Binder design against a molybdopterin synthase sulfur carrier subunit

The binder covers a surface of strands and loops on the molybdopterin synthase sulfur carrier subunit from Cerasicoccus, where nonpolar side chains lie among a few charged ones.

Target sequence: MKSVTMLYFAQLSAQAGCAEERWETDVSSLQELFAELKQQHTWTLSLNKVRFARNDAFCAADESFDDGDVLAIMPPMSGG

Starting minibinder, 84 residues: MLSEEEKEKLEKKMKKIVKIIDKYVGNERKKKFLKRMLKDYFDALKEGDEEEAEYLLEFLLNAIAGENPKAEEFTKEIKEVLNE

This is the structural model for those sequences.
Amino acid sequence: MKSVTMLYFAQLSAQAGCAEERWETDVSSLQELFAELKQQHTWTLSLNKVRFARNDAFCAADESFDDGDVLAIMPPMSGG
Amino acid sequence: MLSEEEKEKLEKKMKKIVKIIDKYVGNERKKKFLKRMLKDYFDALKEGDEEEAEYLLEFLLNAIAGENPKAEEFTKEIKEVLNE
């Protein structure tokens, strides 16, 4: 069980109802984490439309993360 | 490629925008993240990575949309600095 701090921006923050939240999970990769968050917050964005950052650095969706990480999910921009 | 004078101008703009982030963003983790994305934006400009610079600028300009009632002022102030 890992506990991470999630940072949300723009429409993802509005749809989640929070700008920051603690999230506990057993999954290993950011893409699996995104699937959990998408279900919880009823986001409609697909995985290939978002960018991830781990501890303030961009990372790939297939990367793993550690307990205590600060993870950001950034939606696509200027899509109107 | 940027001269030393052009890089110095970008550093001054970056410092002004850091103050704008401090002014409008209260969450400490989000503030830190946005400052890092700002640095990445200016690094992309210096390296000529136009696609990355465009993404990061659009992200910065819209970062607090929908979560902060002063989001439009935030965006306007950043644009004003970038147009100096």

Binder helices 2 and 3 supply most of the starting interface. They meet the target's nonpolar Leu7, Phe9, Phe58, Met74 and Met77 and form salt bridges with its Glu20, Arg51 and Asp56. All structures and binding outcomes here are computational estimates, and none has been measured. Each candidate is made from, and compared with, the best design so far, called the parent.

Candidate 1. E52R is inferior to the starting design by the score. Glu52, in binder helix 3, forms a salt bridge with target Arg51, whereas arginine finds no steady partner. Trading an attractive pair for two positive charges probably accounts for the decline.

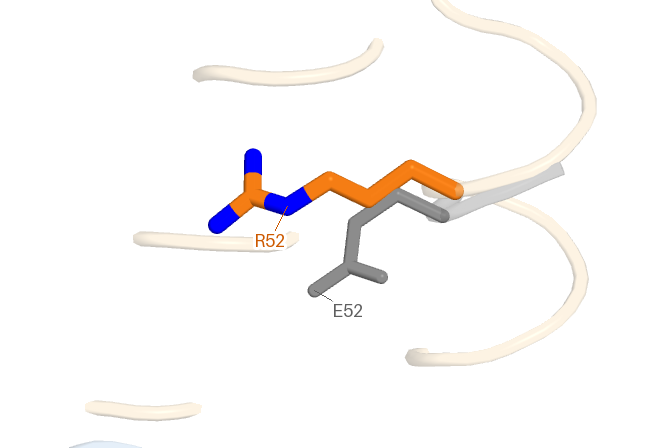
E52R, with the old binder laid onto the new pose, the old side chain gray and the new one orange; target residues, blue in close-ups, are too distant to appear. Dashes in these pictures mark polar contacts in a single prediction; the text goes by what most predictions agree on, which may be fewer bonds.

Candidate 2. R29H, R36N and E67W together are inferior by the score. In binder helix 2, His29 still lies against target Thr5, Leu7 and Val70 but lacks arginine's salt bridge to Glu20, while Asn36 keeps the contact with target Asp56. Trp67, in a binder loop, exchanges a hydrogen bond to target Ser13 for packing against Ser13 and Ala19. The lost polar bonds are plausible causes, though no replacement is isolated.

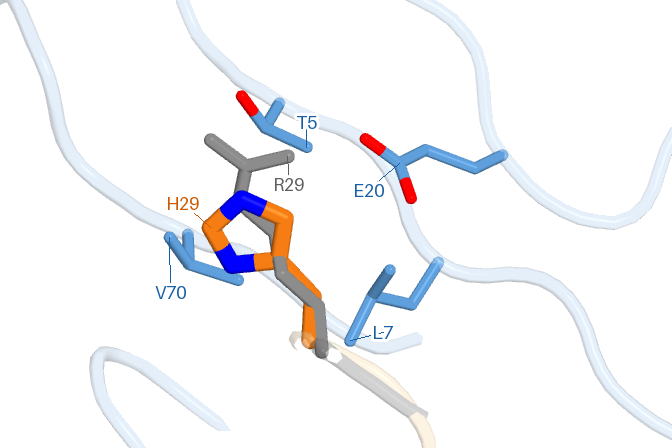
R29H beside target Thr5, Leu7, Glu20 and Val70.

Candidate 3. Y55F is superior by the score and becomes the parent. Tyr55, in binder helix 3, touches target Arg51 and Met77 and hydrogen-bonds to the backbone of Pro75. Phenylalanine gives up that bond, keeps the other contacts and adds target Phe58, which binder Phe33 also reaches. Better aromatic packing may outweigh both the missing bond and the loss of binder Glu52's salt bridge.

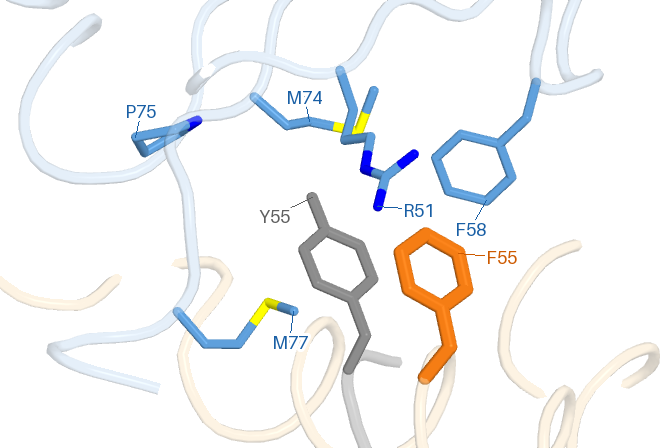
Y55F among target Arg51, Phe58, Met74, Pro75 and Met77.

Candidate 4. With K30I and L38A, both in binder helix 2, the design is superior by the score, and the pair is carried forward. Lys30 hydrogen-bonds to the backbone of target Tyr8 and touches Phe9 and Ala19, while isoleucine rests on target Leu7 and Phe9. Position 38 has no steady target contact before or after, and binder Glu52 regains its salt bridge. A branched hydrocarbon seems suited to this nonpolar patch, but the credit belongs to the pair.

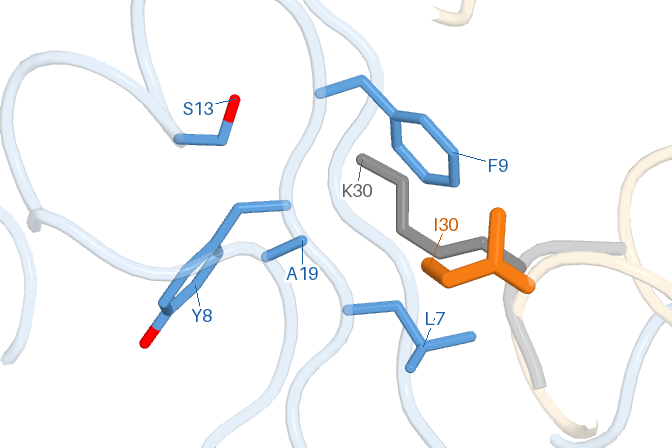
K30I near target Leu7, Tyr8, Phe9 and Ala19.

Candidate 5. R36K, E58M and E67Q leave the score about level, so the parent stays. Binder Lys36 meets target Asp56 as arginine does, and Met58 settles against target Gly79, which glutamate only grazes. Binder Gln67 remains in faint contact with target Ser13 and Ala19. These positions appear tolerant, unless opposing effects cancel.

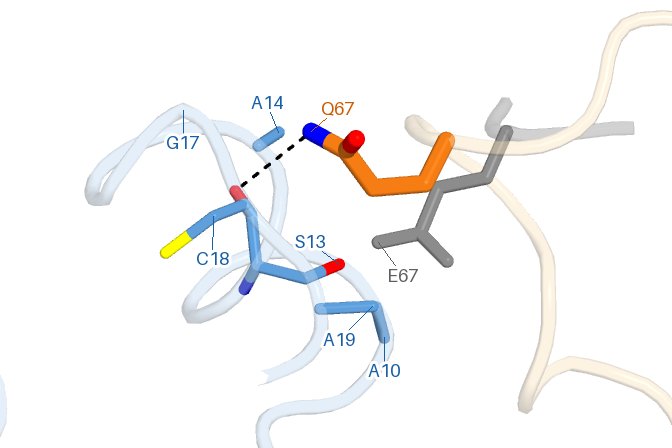
E67Q with nearby target residues, including Ser13, Ala14 and Ala19.

Candidate 6. By the score, F33Y is far inferior. Phe33, in binder helix 2, nestles among target Phe9, Ala53, Asp56, Ala72 and Met74. Tyrosine gains target Leu7 and a hydrogen bond to the Asp56 backbone but loses Met74, and binder Phe55 and Leu56 both leave target Phe58. Accommodating the hydroxyl may shift the binder enough to spoil packing along its neighbouring helix.

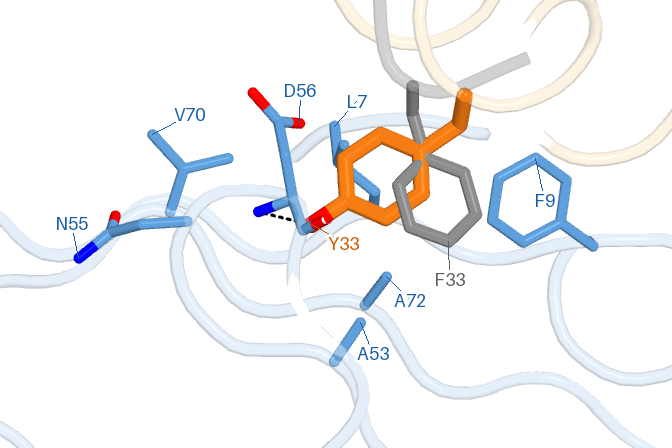
F33Y among target Leu7, Phe9, Ala53, Asp56 and Ala72.

Candidate 7. The pair I30S and F55I is inferior by the score. Binder Ser30 keeps target Phe9 but loses Leu7, and binder Ile55 keeps target Arg51 but loses Phe58. Both smaller side chains probably cover less nonpolar surface, though their separate costs are unknown.

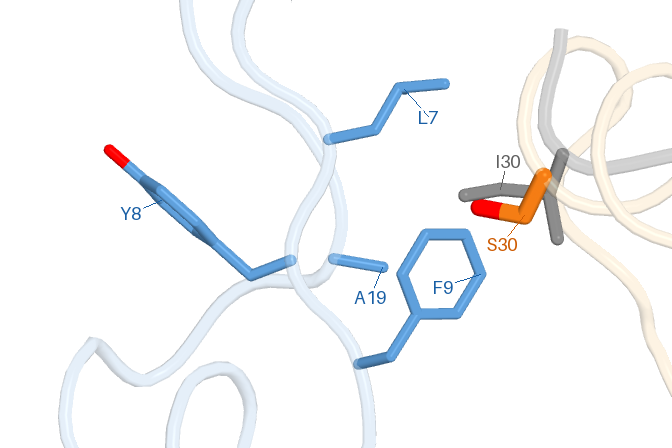
I30S beside target Leu7, Tyr8, Phe9 and Ala19.

Candidate 8. F33D with E67L proves far inferior by the score. The binder cannot be placed reliably on the target, so there are no new contacts to interpret. Binder Glu67 only brushes the target in the parent, which makes a charge in place of the well-packed Phe33 ring the likelier cause, although the two are not separated.

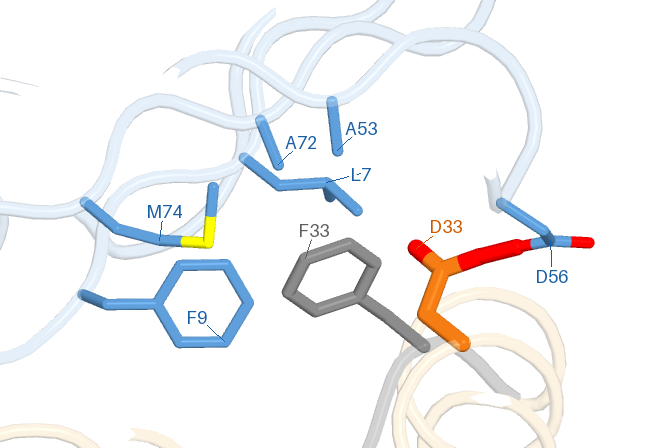
F33D with target Leu7, Phe9, Ala53, Asp56, Ala72 and Met74.

Candidate 9. N27S, L57R and E67S give a design that is superior by the score, and all three pass into the parent. In the binder's loops, Ser27 preserves the hydrogen bond to target Glu20, and Ser67 only skims target Ser13 and Ala19. Position 57, in helix 3, has no steady target contact either way. Binder Arg29 adds packing against target Glu20, binder Phe33 reaches target Leu7, and binder Ile30 moves from target Leu7 and Phe9 to Ala19. Helix 2 may be better seated, but the replacements' own contacts do not explain the gain.

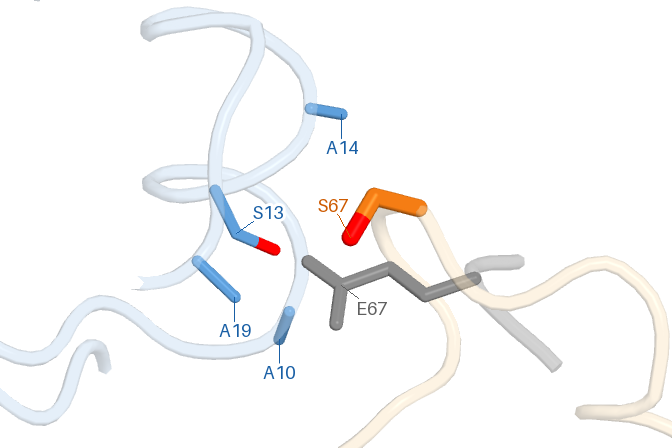
E67S near target Ala10, Ser13, Ala14 and Ala19.

Candidate 10. Combining E54R and F59Y in binder helix 3 makes the design far inferior by the score. Neither residue at position 54 holds a target contact. Tyr59 keeps phenylalanine's contacts with target Phe9, Met74 and Met77 and adds Pro75. However, binder Leu34 leaves target Phe9, binder Met37 shifts from target Phe58 to Met74, and the backbone hydrogen bond between binder Ala63 and target Ala10 disappears. The hydroxyl may disturb a close fit, though the charge reversal could also contribute.

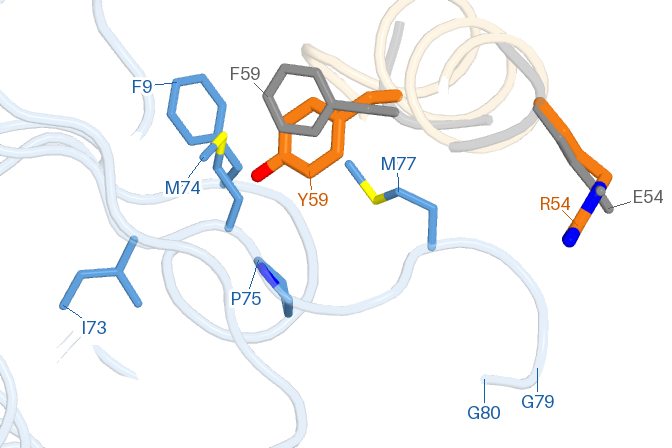
F59Y and E54R, with target residues including Phe9, Met74, Pro75 and Met77.

Candidate 11. K32R, E52R and A65I are jointly inferior by the score. Arg32, in binder helix 2, loses lysine's salt bridge to target Asp56. Binder Arg52 loses the bridge to target Arg51, which pairs with binder Glu51 instead. Loop position 65 has no steady target contact as either residue. The disrupted charge pairs may matter, but the loss cannot be assigned to one replacement.

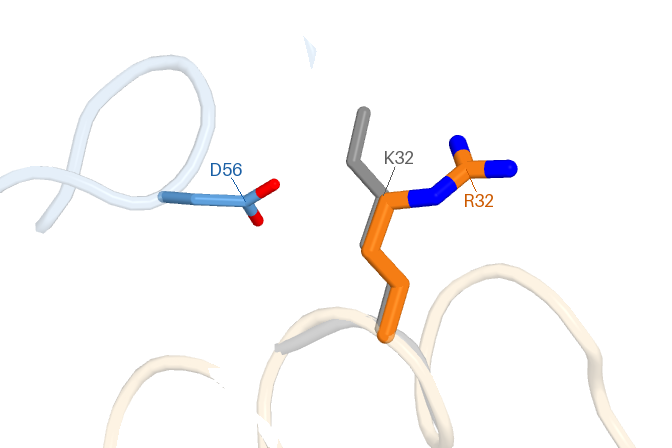
K32R beside target Asp56.

Candidate 12. F33I alone is far inferior by the score. The binder's Phe33 ring spans target Leu7, Phe9, Ala53, Asp56, Ala72 and Met74, and isoleucine retains only Phe9. Being nonpolar is apparently not enough here, as the site seems to need the ring's reach and flat shape.

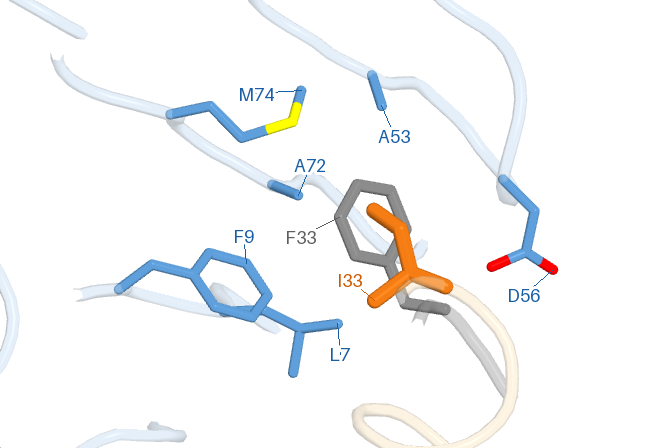
F33I among target Leu7, Phe9, Ala53, Asp56, Ala72 and Met74.

Candidate 13. The design carrying S27Y, N62V and S67G is inferior by the score. Binder Tyr27 lacks serine's hydrogen bond to target Glu20, and Gly67 gives up an already faint contact. Val62, in binder helix 3, sits against target Met77 more firmly than asparagine does, but binder Ala63 loses its backbone bond to target Ala10. The added packing may be too little to repay the lost bonds.

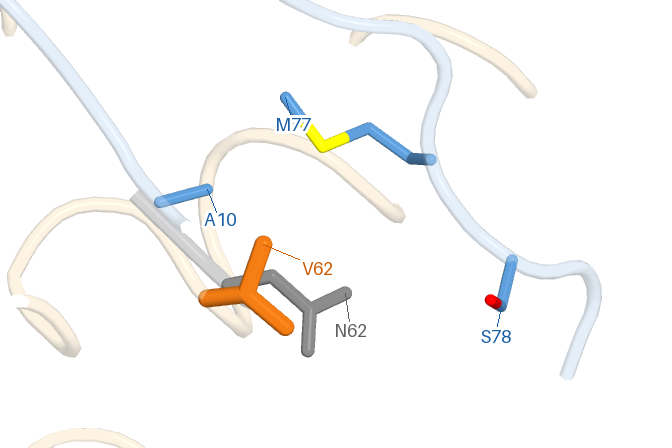
N62V near target Ala10, Met77 and Ser78.

Candidate 14. On its own, A65I is far inferior by the score. Neither side chain at this binder loop position steadily touches the target, so direct contacts offer no explanation. Nearby, binder Ala63 gains target Phe9 but loses its bond to Ala10, and binder Arg29 leaves target Leu7. An indirect shift in this particular pose is possible.

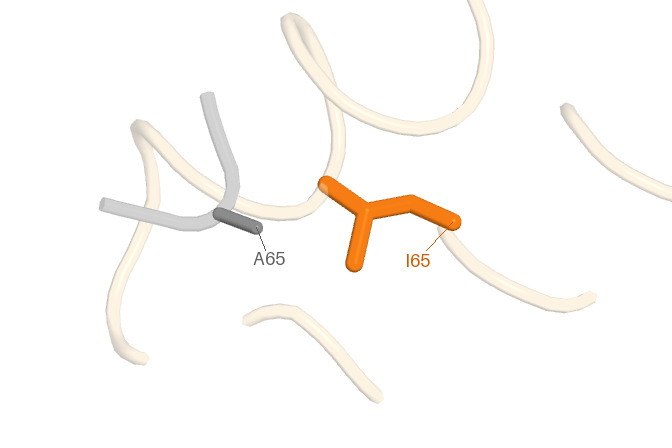
A65I, with the old binder laid onto the new pose and no target residue near enough to draw.

Candidate 15. R29A together with A65I is roughly equal to the parent by the score and is not kept. Binder Ala29 retains only target Leu7, giving up Thr5, Val70 and the Glu20 salt bridge, while binder Ile65 still has no steady partner. These contacts do not explain why R29A offsets the cost of A65I. Binder Ala63 keeps its backbone bond here, which suggests that the effect of Ile65 depends on context.

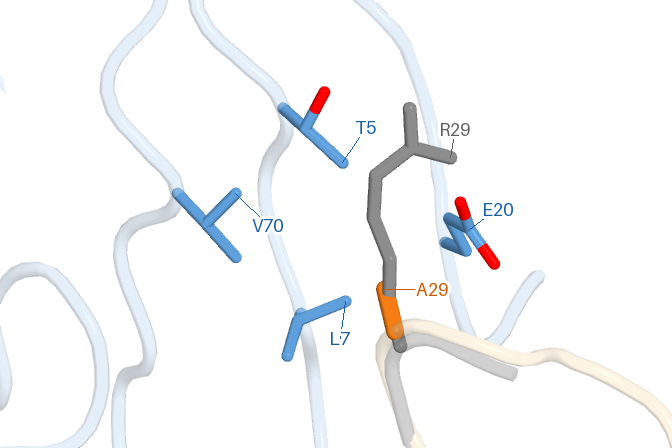
R29A beside target Thr5, Leu7, Glu20 and Val70.

Candidate 16. E11D leaves the score essentially unchanged, and the parent stands. Position 11, in binder helix 1, has no steady target contact with either acid, so shortening the side chain while keeping its charge probably matters little.

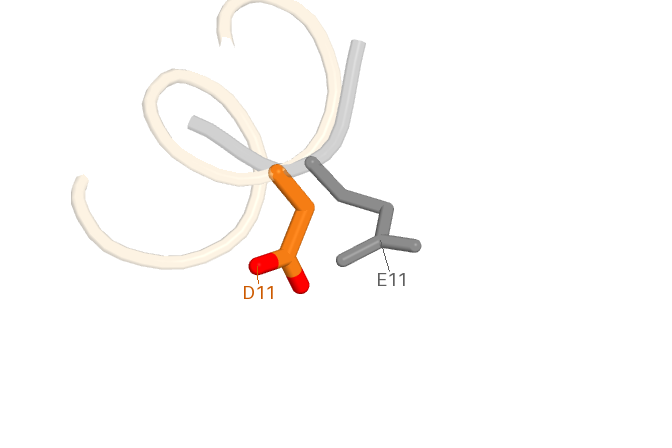
E11D, with no target residue near enough to draw.

The best design is candidate 9, which carries N27S, K30I, L38A, Y55F, L57R and E67S. It is far superior to the start by the score, and its interface is predicted with confidence.

Final sequence: MLSEEEKEKLEKKMKKIVKIIDKYVGSERIKKFLKRMAKDYFDALKEGDEEEAEFLREFLLNAIAGSNPKAEEFTKEIKEVLNE

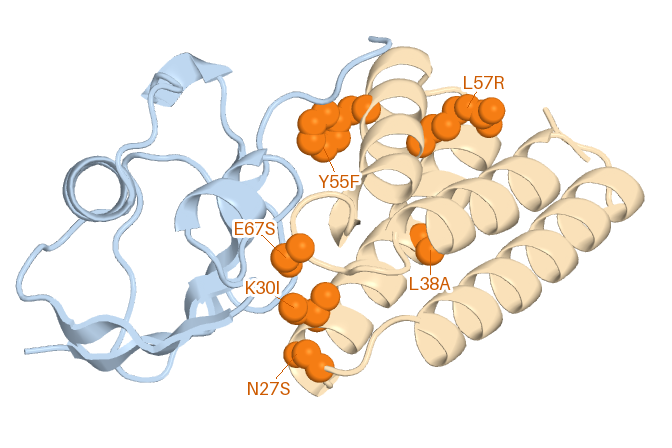
The final complex, with the target pale blue, the binder pale orange and side chains that differ from the start as orange spheres.

The predictions favor a binder that presents a core of phenylalanines to this target. The clearest case is binder Phe33, set among target Leu7, Phe9, Ala53, Ala72 and Met74, where both tyrosine and isoleucine are far inferior. Binder Phe55, against target Arg51 and Phe58, is preferred to tyrosine. Binder Phe59, on target Phe9, Met74 and Met77, and the nonpolar Ile30 also look worth keeping, although their evidence comes from combined replacements. Binder Leu34, Met37 and Leu56 complete the nonpolar face but are untested.

Around that core, the predictions favor an acid at binder position 52 facing target Arg51. More tentatively, they favor Lys32 facing target Asp56, a small hydrogen-bonding residue at 27 facing target Glu20, and an intact backbone bond from binder Ala63 to target Ala10. Arginine at binder position 29 with alanine at 65 is a reasonable default, though alanine with isoleucine does about as well. The changes to avoid are hydroxyls, charges or smaller side chains in the aromatic core, a positive charge opposite target Arg51, and isoleucine introduced alone at binder position 65.